# Shaping a minibinder for a DinB-like protein

The target is a DinB-like domain-containing protein from Calditrichota, and the sequence used here may be just one domain of it. Its binding site is mostly helical, bordered by loops and a little strand, and mixes nonpolar patches with polar and charged side chains.

Target sequence: MNEVYRKSLIKNIEENFKDFQSILYSLQQKDSEENRSSSDTLRDFFTTLMAVEEDVFEMRLKKIIDRENPYLPAIIPDKIKRQNYYDDGTLQEVIEKFLEQKKKLIKFLLNVPYGSWEKTGFHEVEGHVTFEEFIRRMIRNDKLNMSQIRDKYIKIDTDK

The starting binder, 64 residues long, meets this site mainly through helices 1 and 3: MKKKMTLKEVFRTVMFLAVDGQRTSKSAEKLYKSLLKANGIEPSPKTEEYLELISFIAGEDDDE

Structure prediction before any mutation:
């Protein structure tokens, strides 16, 4: 409800951005040629994360700001299968585009008025959801994604 | 006429639904496997790698 809390959420997103930069650095320090099979999956993961951030989060956040309690349709599988607009480039290039997208999102969030964080949209499945709740979901998803990337592609469990 | 989905497209579809809160880990796994079968994609180490990513992000479906 207050400015301190809003700032703490933005700070969490900024920390997530820095954590993704650390992941990119860690991936660059490994011999990426020896990780090529995993590289394809990880590349598809990042392109998917970019698309999700844009369509599930950013687009809805902007609608909530621009409109009064907008209707937010549920994601329809048939429409998802044709979205490959982030598929170009190497793993490094895709991660760099993901970071650039997140940086632009942070700049957008810094300019959102204090009172707007309580505004709602009507999600077809969930009902009313606030701007703040979508932000909290995005923060959580980023942390889960980073944990998975570190576990599977950076850290190696040697006692298996 | 329907086009068959690629493995990447199946993965993205399920990831979108999981992140959008429409699927818990169990229902996301069920949908993923159903889409693989419907699109003629044979199970492989790669399909398991994608499934693990999906299951983790879908989050728990706490009984509460």

All structures and binding effects here come from computation, not from experiment. Each mutant is built on, and compared with, the working design, meaning the best so far.

## The binder's tail and helix 3

What does E60W do in the binder's C-terminal loop? Predicted binding is essentially unchanged. The glutamate has no stable partner, whereas tryptophan lies against target R137 and R140. Aromatic rings often pair well with arginine, but this added contact brings no clear benefit, and E60 stays.

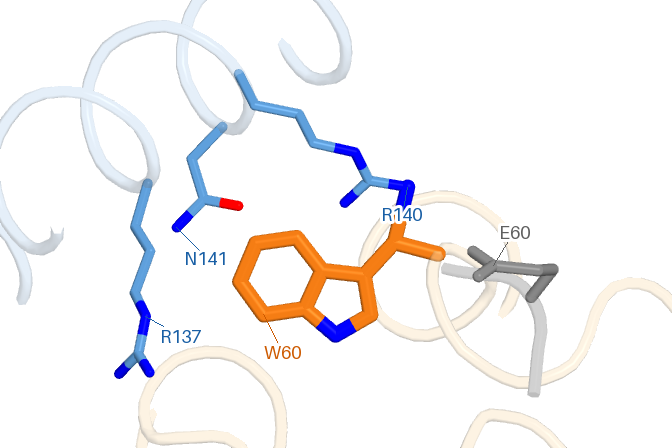
E60W beside target R137, R140 and N141, with the old side chain gray, the new one orange and target residues blue, as in all close-ups. Each close-up shows one of several predicted models, with close polar atoms joined by dashes; the text follows the consensus of the predictions, so the two can differ.

How does K46Q, in helix 3, compare? Predicted affinity holds about level. Lysine only grazes target S37, D40 and T41, while the glutamine amide hydrogen-bonds to T41. Elsewhere, binder R12 loses its hydrogen bond to target T48, so the changes may cancel. K46 remains.

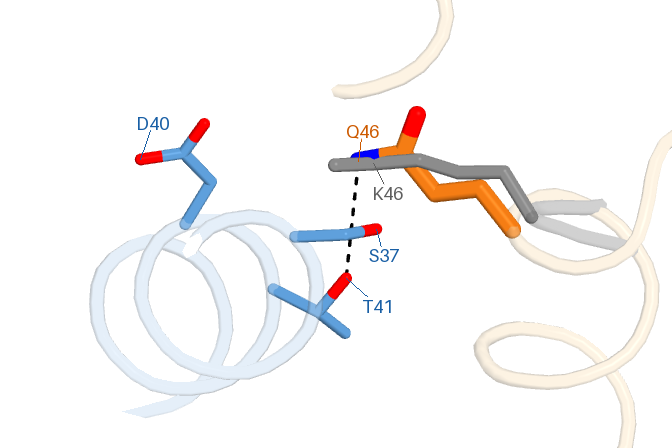
K46Q with target S37, D40 and T41.

What happens when L53V shortens a side chain in the same helix? Predicted affinity increases. Leucine rests on target F45 and Q148; valine keeps F45 and meets T41 and Y153 in place of Q148. Binder Q22 also gains a hydrogen bond to target R137. The smaller nonpolar group may let the helix settle more comfortably against the site. L53V enters the working design.

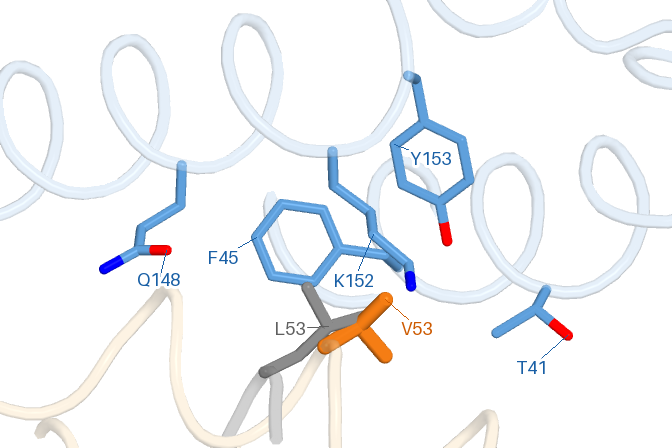
L53V with target T41, F45, Q148, K152 and Y153.

## Helix 1 and the start of helix 3

What is the effect of F11H in helix 1? The modelled interaction gets much weaker. Phenylalanine lies against target D44 and F45, but histidine retains only F45, and binder Q22 lets go of target R137. A smaller, more polar ring probably covers this aromatic patch less well.

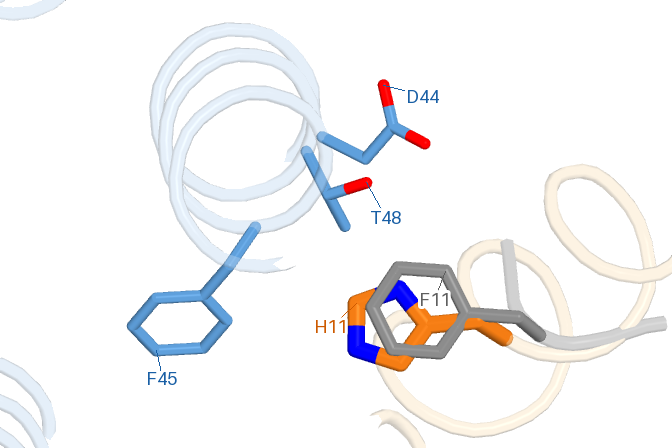
F11H with target D44, F45 and T48.

And what of F11W/Q22N, which also alters a binder loop? This mutant underperforms badly in silico. Tryptophan keeps target D44 and F45 and adds T48, while the shorter amide at 22 moves its hydrogen bond from target R137 to R140. Binder F16, V53 and F56 each lose some packing. The larger ring may crowd its neighbours, but the two mutations cannot be judged separately.

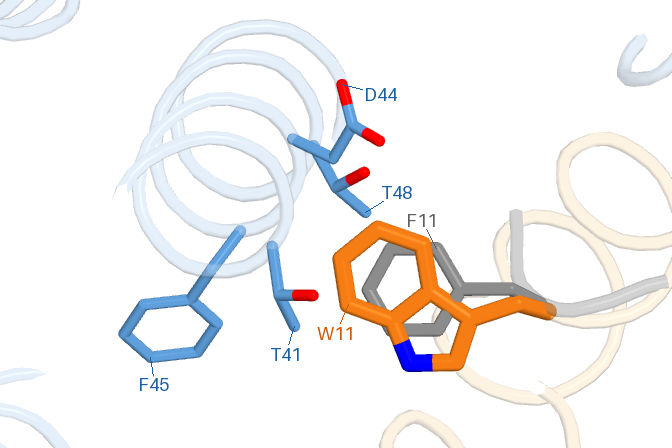
F11W with target T41, D44, F45 and T48.

How does reversing a charge with E49R play out? Predicted affinity decreases sharply. Glutamate touches and hydrogen-bonds to target T41, whereas arginine leaves it for Y153. Losing T41 may matter, and a positive charge may sit poorly near target K152.

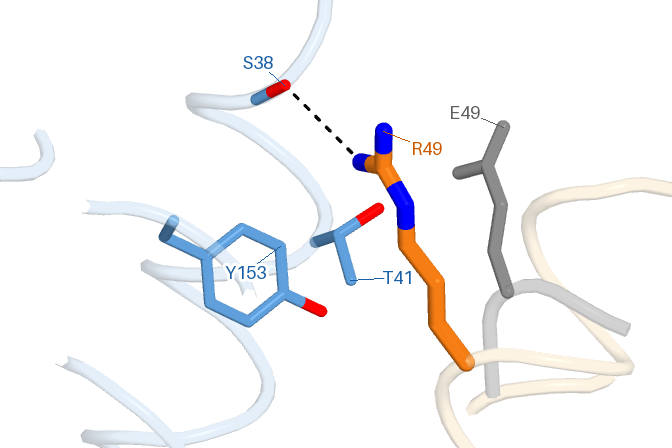
E49R with target S38, T41 and Y153.

Back in helix 1, what does L17Y do? It is predicted to impair binding. Leucine contacts I75 in a target loop, and tyrosine lies on P77 instead. Giving up a well-matched aliphatic partner is a plausible cause, so L17 stays.

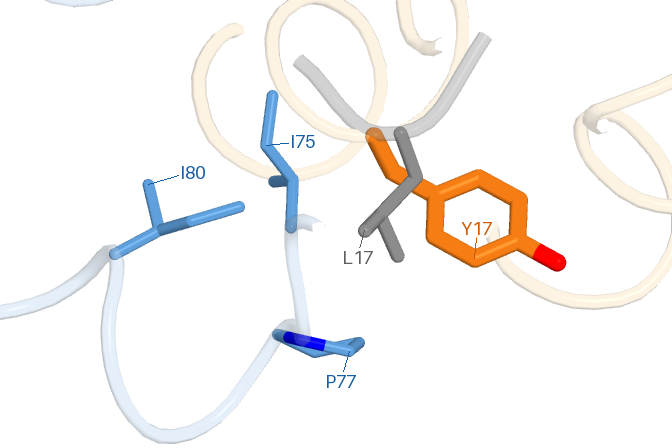
L17Y with target I75, P77 and I80.

## Along helix 3 and into the tail

What comes of pairing two helix 3 mutations in E49P/F56Y? Predicted binding is greatly reduced. Proline still touches target T41 but cannot hydrogen-bond through its side chain, and it can strain a helix. Binder F56 nestles among target F45, Q148, I149, K152 and Y153. Tyrosine keeps only Q148 of these, touching S147 and hydrogen-bonding to its backbone and to D151. Either mutation could be responsible.

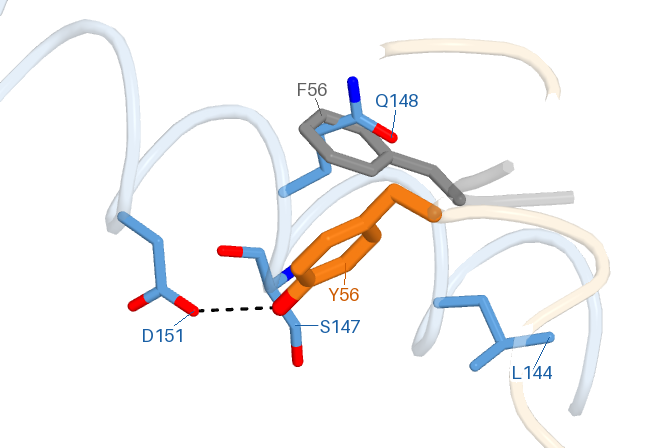
F56Y with target L144, S147, Q148 and D151, the old binder overlaid on the new pose.

How does the nonpolar substitution K46L fare? The modelled interaction becomes far weaker. In the current working design, the lysine hydrogen-bonds to target T41; leucine cannot, and hardly reaches it. Since glutamine was tolerated earlier, the position seems to prefer a polar tip without requiring a charge.

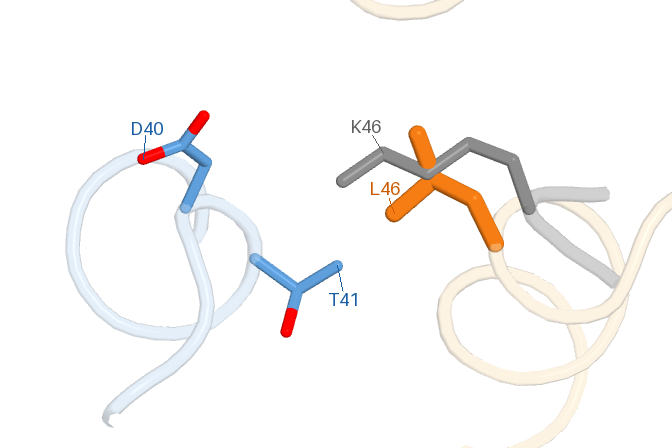
K46L with target D40 and T41.

What does G59W bring to the binder's tail? Predicted affinity stays about the same. Glycine just brushes target L144, while tryptophan lies on R137 and R140. As at position 60, covering these arginines earns nothing clear, and the mutation is not kept.

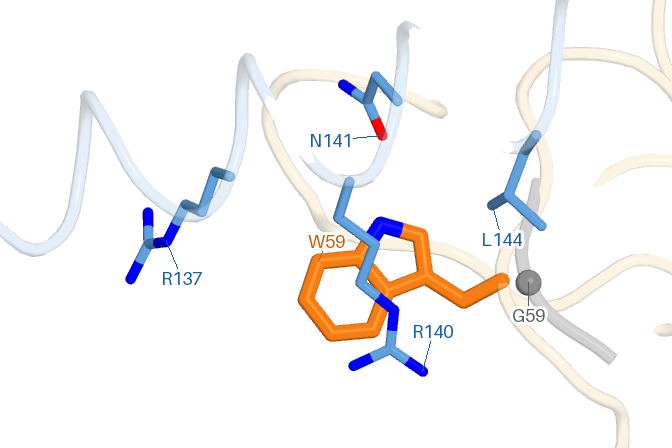
G59W with target R137, R140, N141 and L144.

What follows from Y50M? This mutation is predicted to impair binding severely. Tyrosine lies against target T41 and D44 and hydrogen-bonds to D44, while methionine scarcely meets either. Binder K8 also loses a salt bridge to target D44. The ring and hydroxyl probably work together, and a flexible thioether replaces neither.

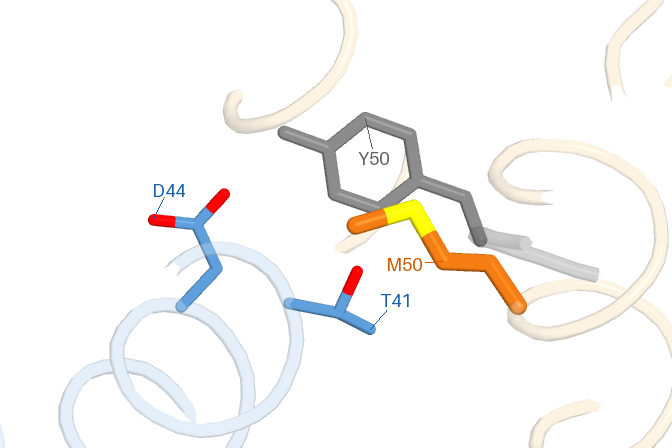
Y50M with target T41 and D44.

How about a short, neutral side chain, as in E49N? The mutant underperforms in silico. Glutamate's packing and hydrogen bond with target T41 disappear, and asparagine only skims K152 and Y153. It may be too short to engage either side well.

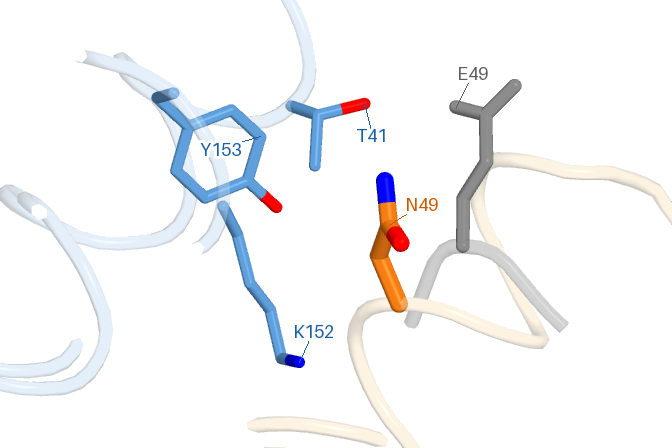
E49N with target T41, K152 and Y153.

What do two leucines, F56L/I57L, do at the end of helix 3? Predicted affinity falls steeply. Of the phenylalanine's broad set of partners, L56 retains only target Q148. L57 rests on target N145, which isoleucine merely grazed. Loss of the aromatic surface is a likely cause, though neither mutation is tested alone.

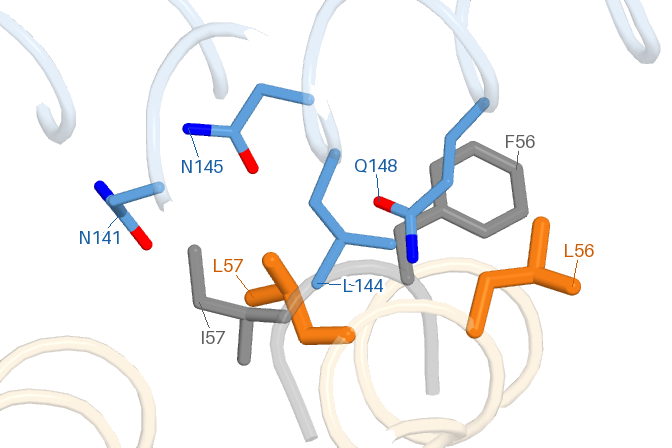
F56L/I57L with target N141, L144, N145 and Q148, the old binder overlaid on the new pose.

## Across the two contact helices

What happens when F16H/L49 changes are made together, as F16H/E49L? Predicted binding is improved. Histidine keeps the phenylalanine's contacts with target A51, V52, D55, I75 and I80, gives up T48 and V56, and adds a hydrogen bond to D55. Leucine loses the glutamate's hydrogen bond but spans target T41 and K152. Binder E9 also forms a salt bridge with target R82, and binder K4 makes a backbone hydrogen bond with it.

A polar ring plausibly suits a patch containing an aspartate, and leucine can lie along a lysine's hydrocarbon stem. The gain belongs to the pair, however, and both mutations join the working design.

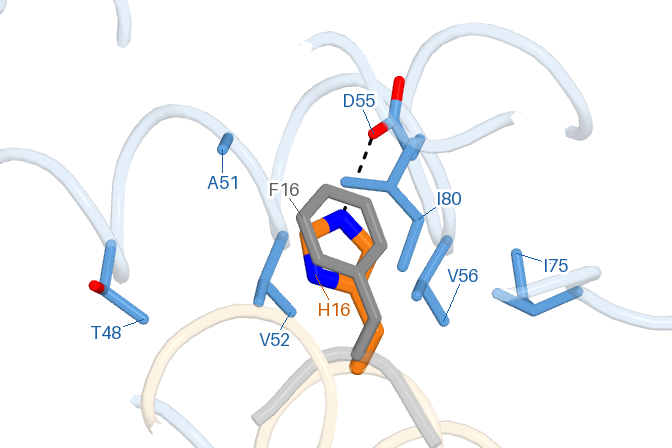
F16H with target T48, A51, V52, D55, V56, I75 and I80.

Does the branching change L17I matter? Predicted binding is about the same. Isoleucine keeps leucine's contact with target I75 and adds P77. Considered alongside tyrosine, this suggests that holding I75 counts for more than reaching P77. L17 is retained.

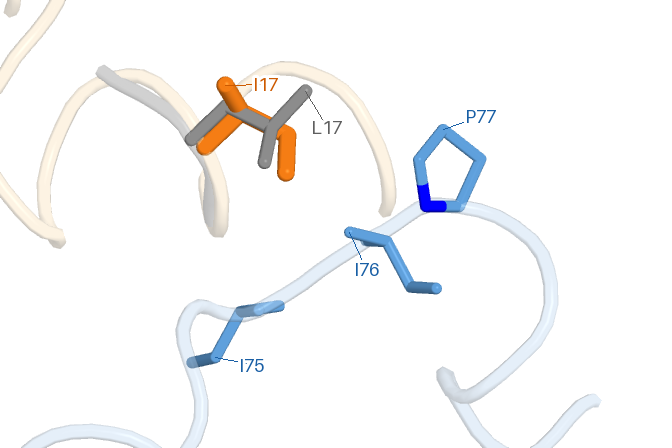
L17I with target I75, I76 and P77.

How does R12M/L49R, which moves an arginine between helices, compare? Predicted affinity decreases. Methionine preserves packing on target T48 and A51 and adds I80 and Y85, but forfeits the hydrogen bond to T47 and the salt bridge with D87. R49 keeps target K152 while exchanging T41 for Y153. Both the lost polar links and the neighbouring positive charges could contribute.

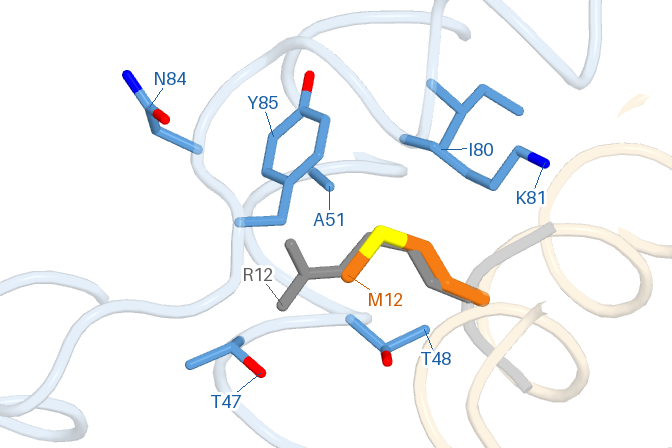
R12M with target T47, T48, A51, I80, K81, N84 and Y85.

What about L49R/F56M? The modelled interaction weakens greatly, and the binder shifts on the target. Arginine leaves target K152, keeps T41, touches D40 and forms a salt bridge with D44. In the working design, F56 now lies on target L144, S147 and Q148; methionine instead sits among F45, Q148, I149, K152 and Y153. These plausible-looking contacts do not explain the drop, though the shift may play a part.

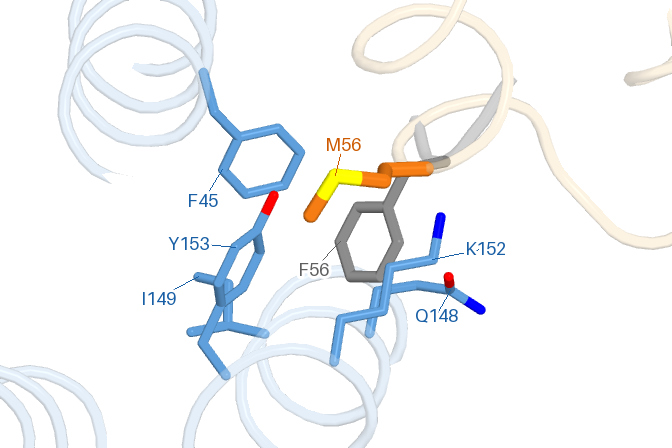
F56M with target F45, Q148, I149, K152 and Y153, the old binder overlaid on the new pose.

And how do the two methionines of R12M/F56M fare together? Predicted binding is reduced. M12 touches target T48, A51 and I80, again without arginine's links to T47 and D87. M56 keeps target L144 and Q148 but loses S147. Both mutants containing M12 also lose the hydrogen bond and salt bridge to target R82, although neither isolates that mutation's effect.

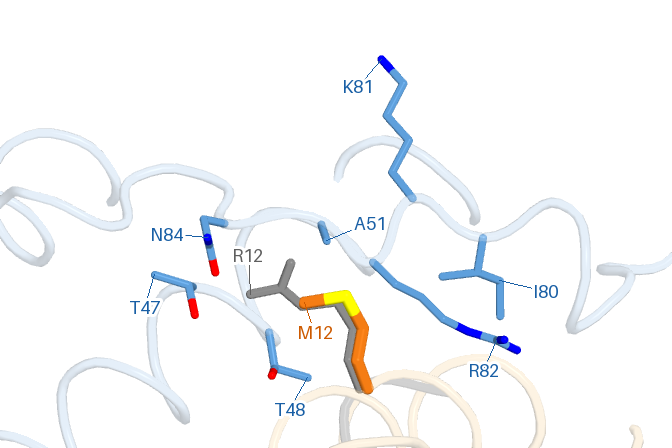
R12M with target T47, T48, A51, I80, K81, R82 and N84.

## The interface as a whole

The best design carries F16H/E49L/L53V. It far outperforms the starting binder in silico, and its interface is predicted with confidence.

Final sequence: MKKKMTLKEVFRTVMHLAVDGQRTSKSAEKLYKSLLKANGIEPSPKTELYLEVISFIAGEDDDE

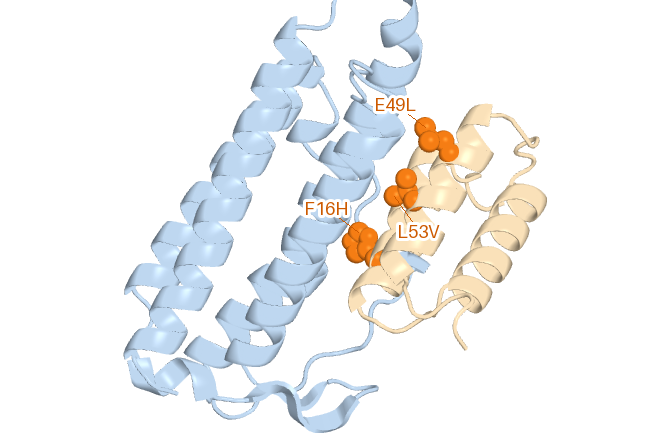
The final complex, with the target pale blue, the binder pale orange and side chains that differ from the start as orange spheres.

On binder helix 1, the predictions favor phenylalanine at 11 against target F45, and leucine or isoleucine at 17 against target I75. They also favor keeping binder R12, which links to target T47 and D87, although that evidence comes from paired mutations. Histidine at 16, hydrogen-bonded to target D55, is favored in combination with leucine at 49, between target T41 and K152.

On helix 3, they favor a polar side chain at 46 near target T41, tyrosine at 50 to cover and hydrogen-bond with target D44, and compact valine at 53 against target F45. Phenylalanine is the best-supported choice at 56, beside target Q148, though every replacement came with another mutation.

The predictions argue against histidine at binder position 11, tyrosine at 17, leucine at 46, arginine or asparagine at 49, and methionine at 50. Tryptophan in the tail adds contact without a clear predicted gain. What this target appears to want is side chains of the right size on the two helices, with polar groups placed where they find a partner.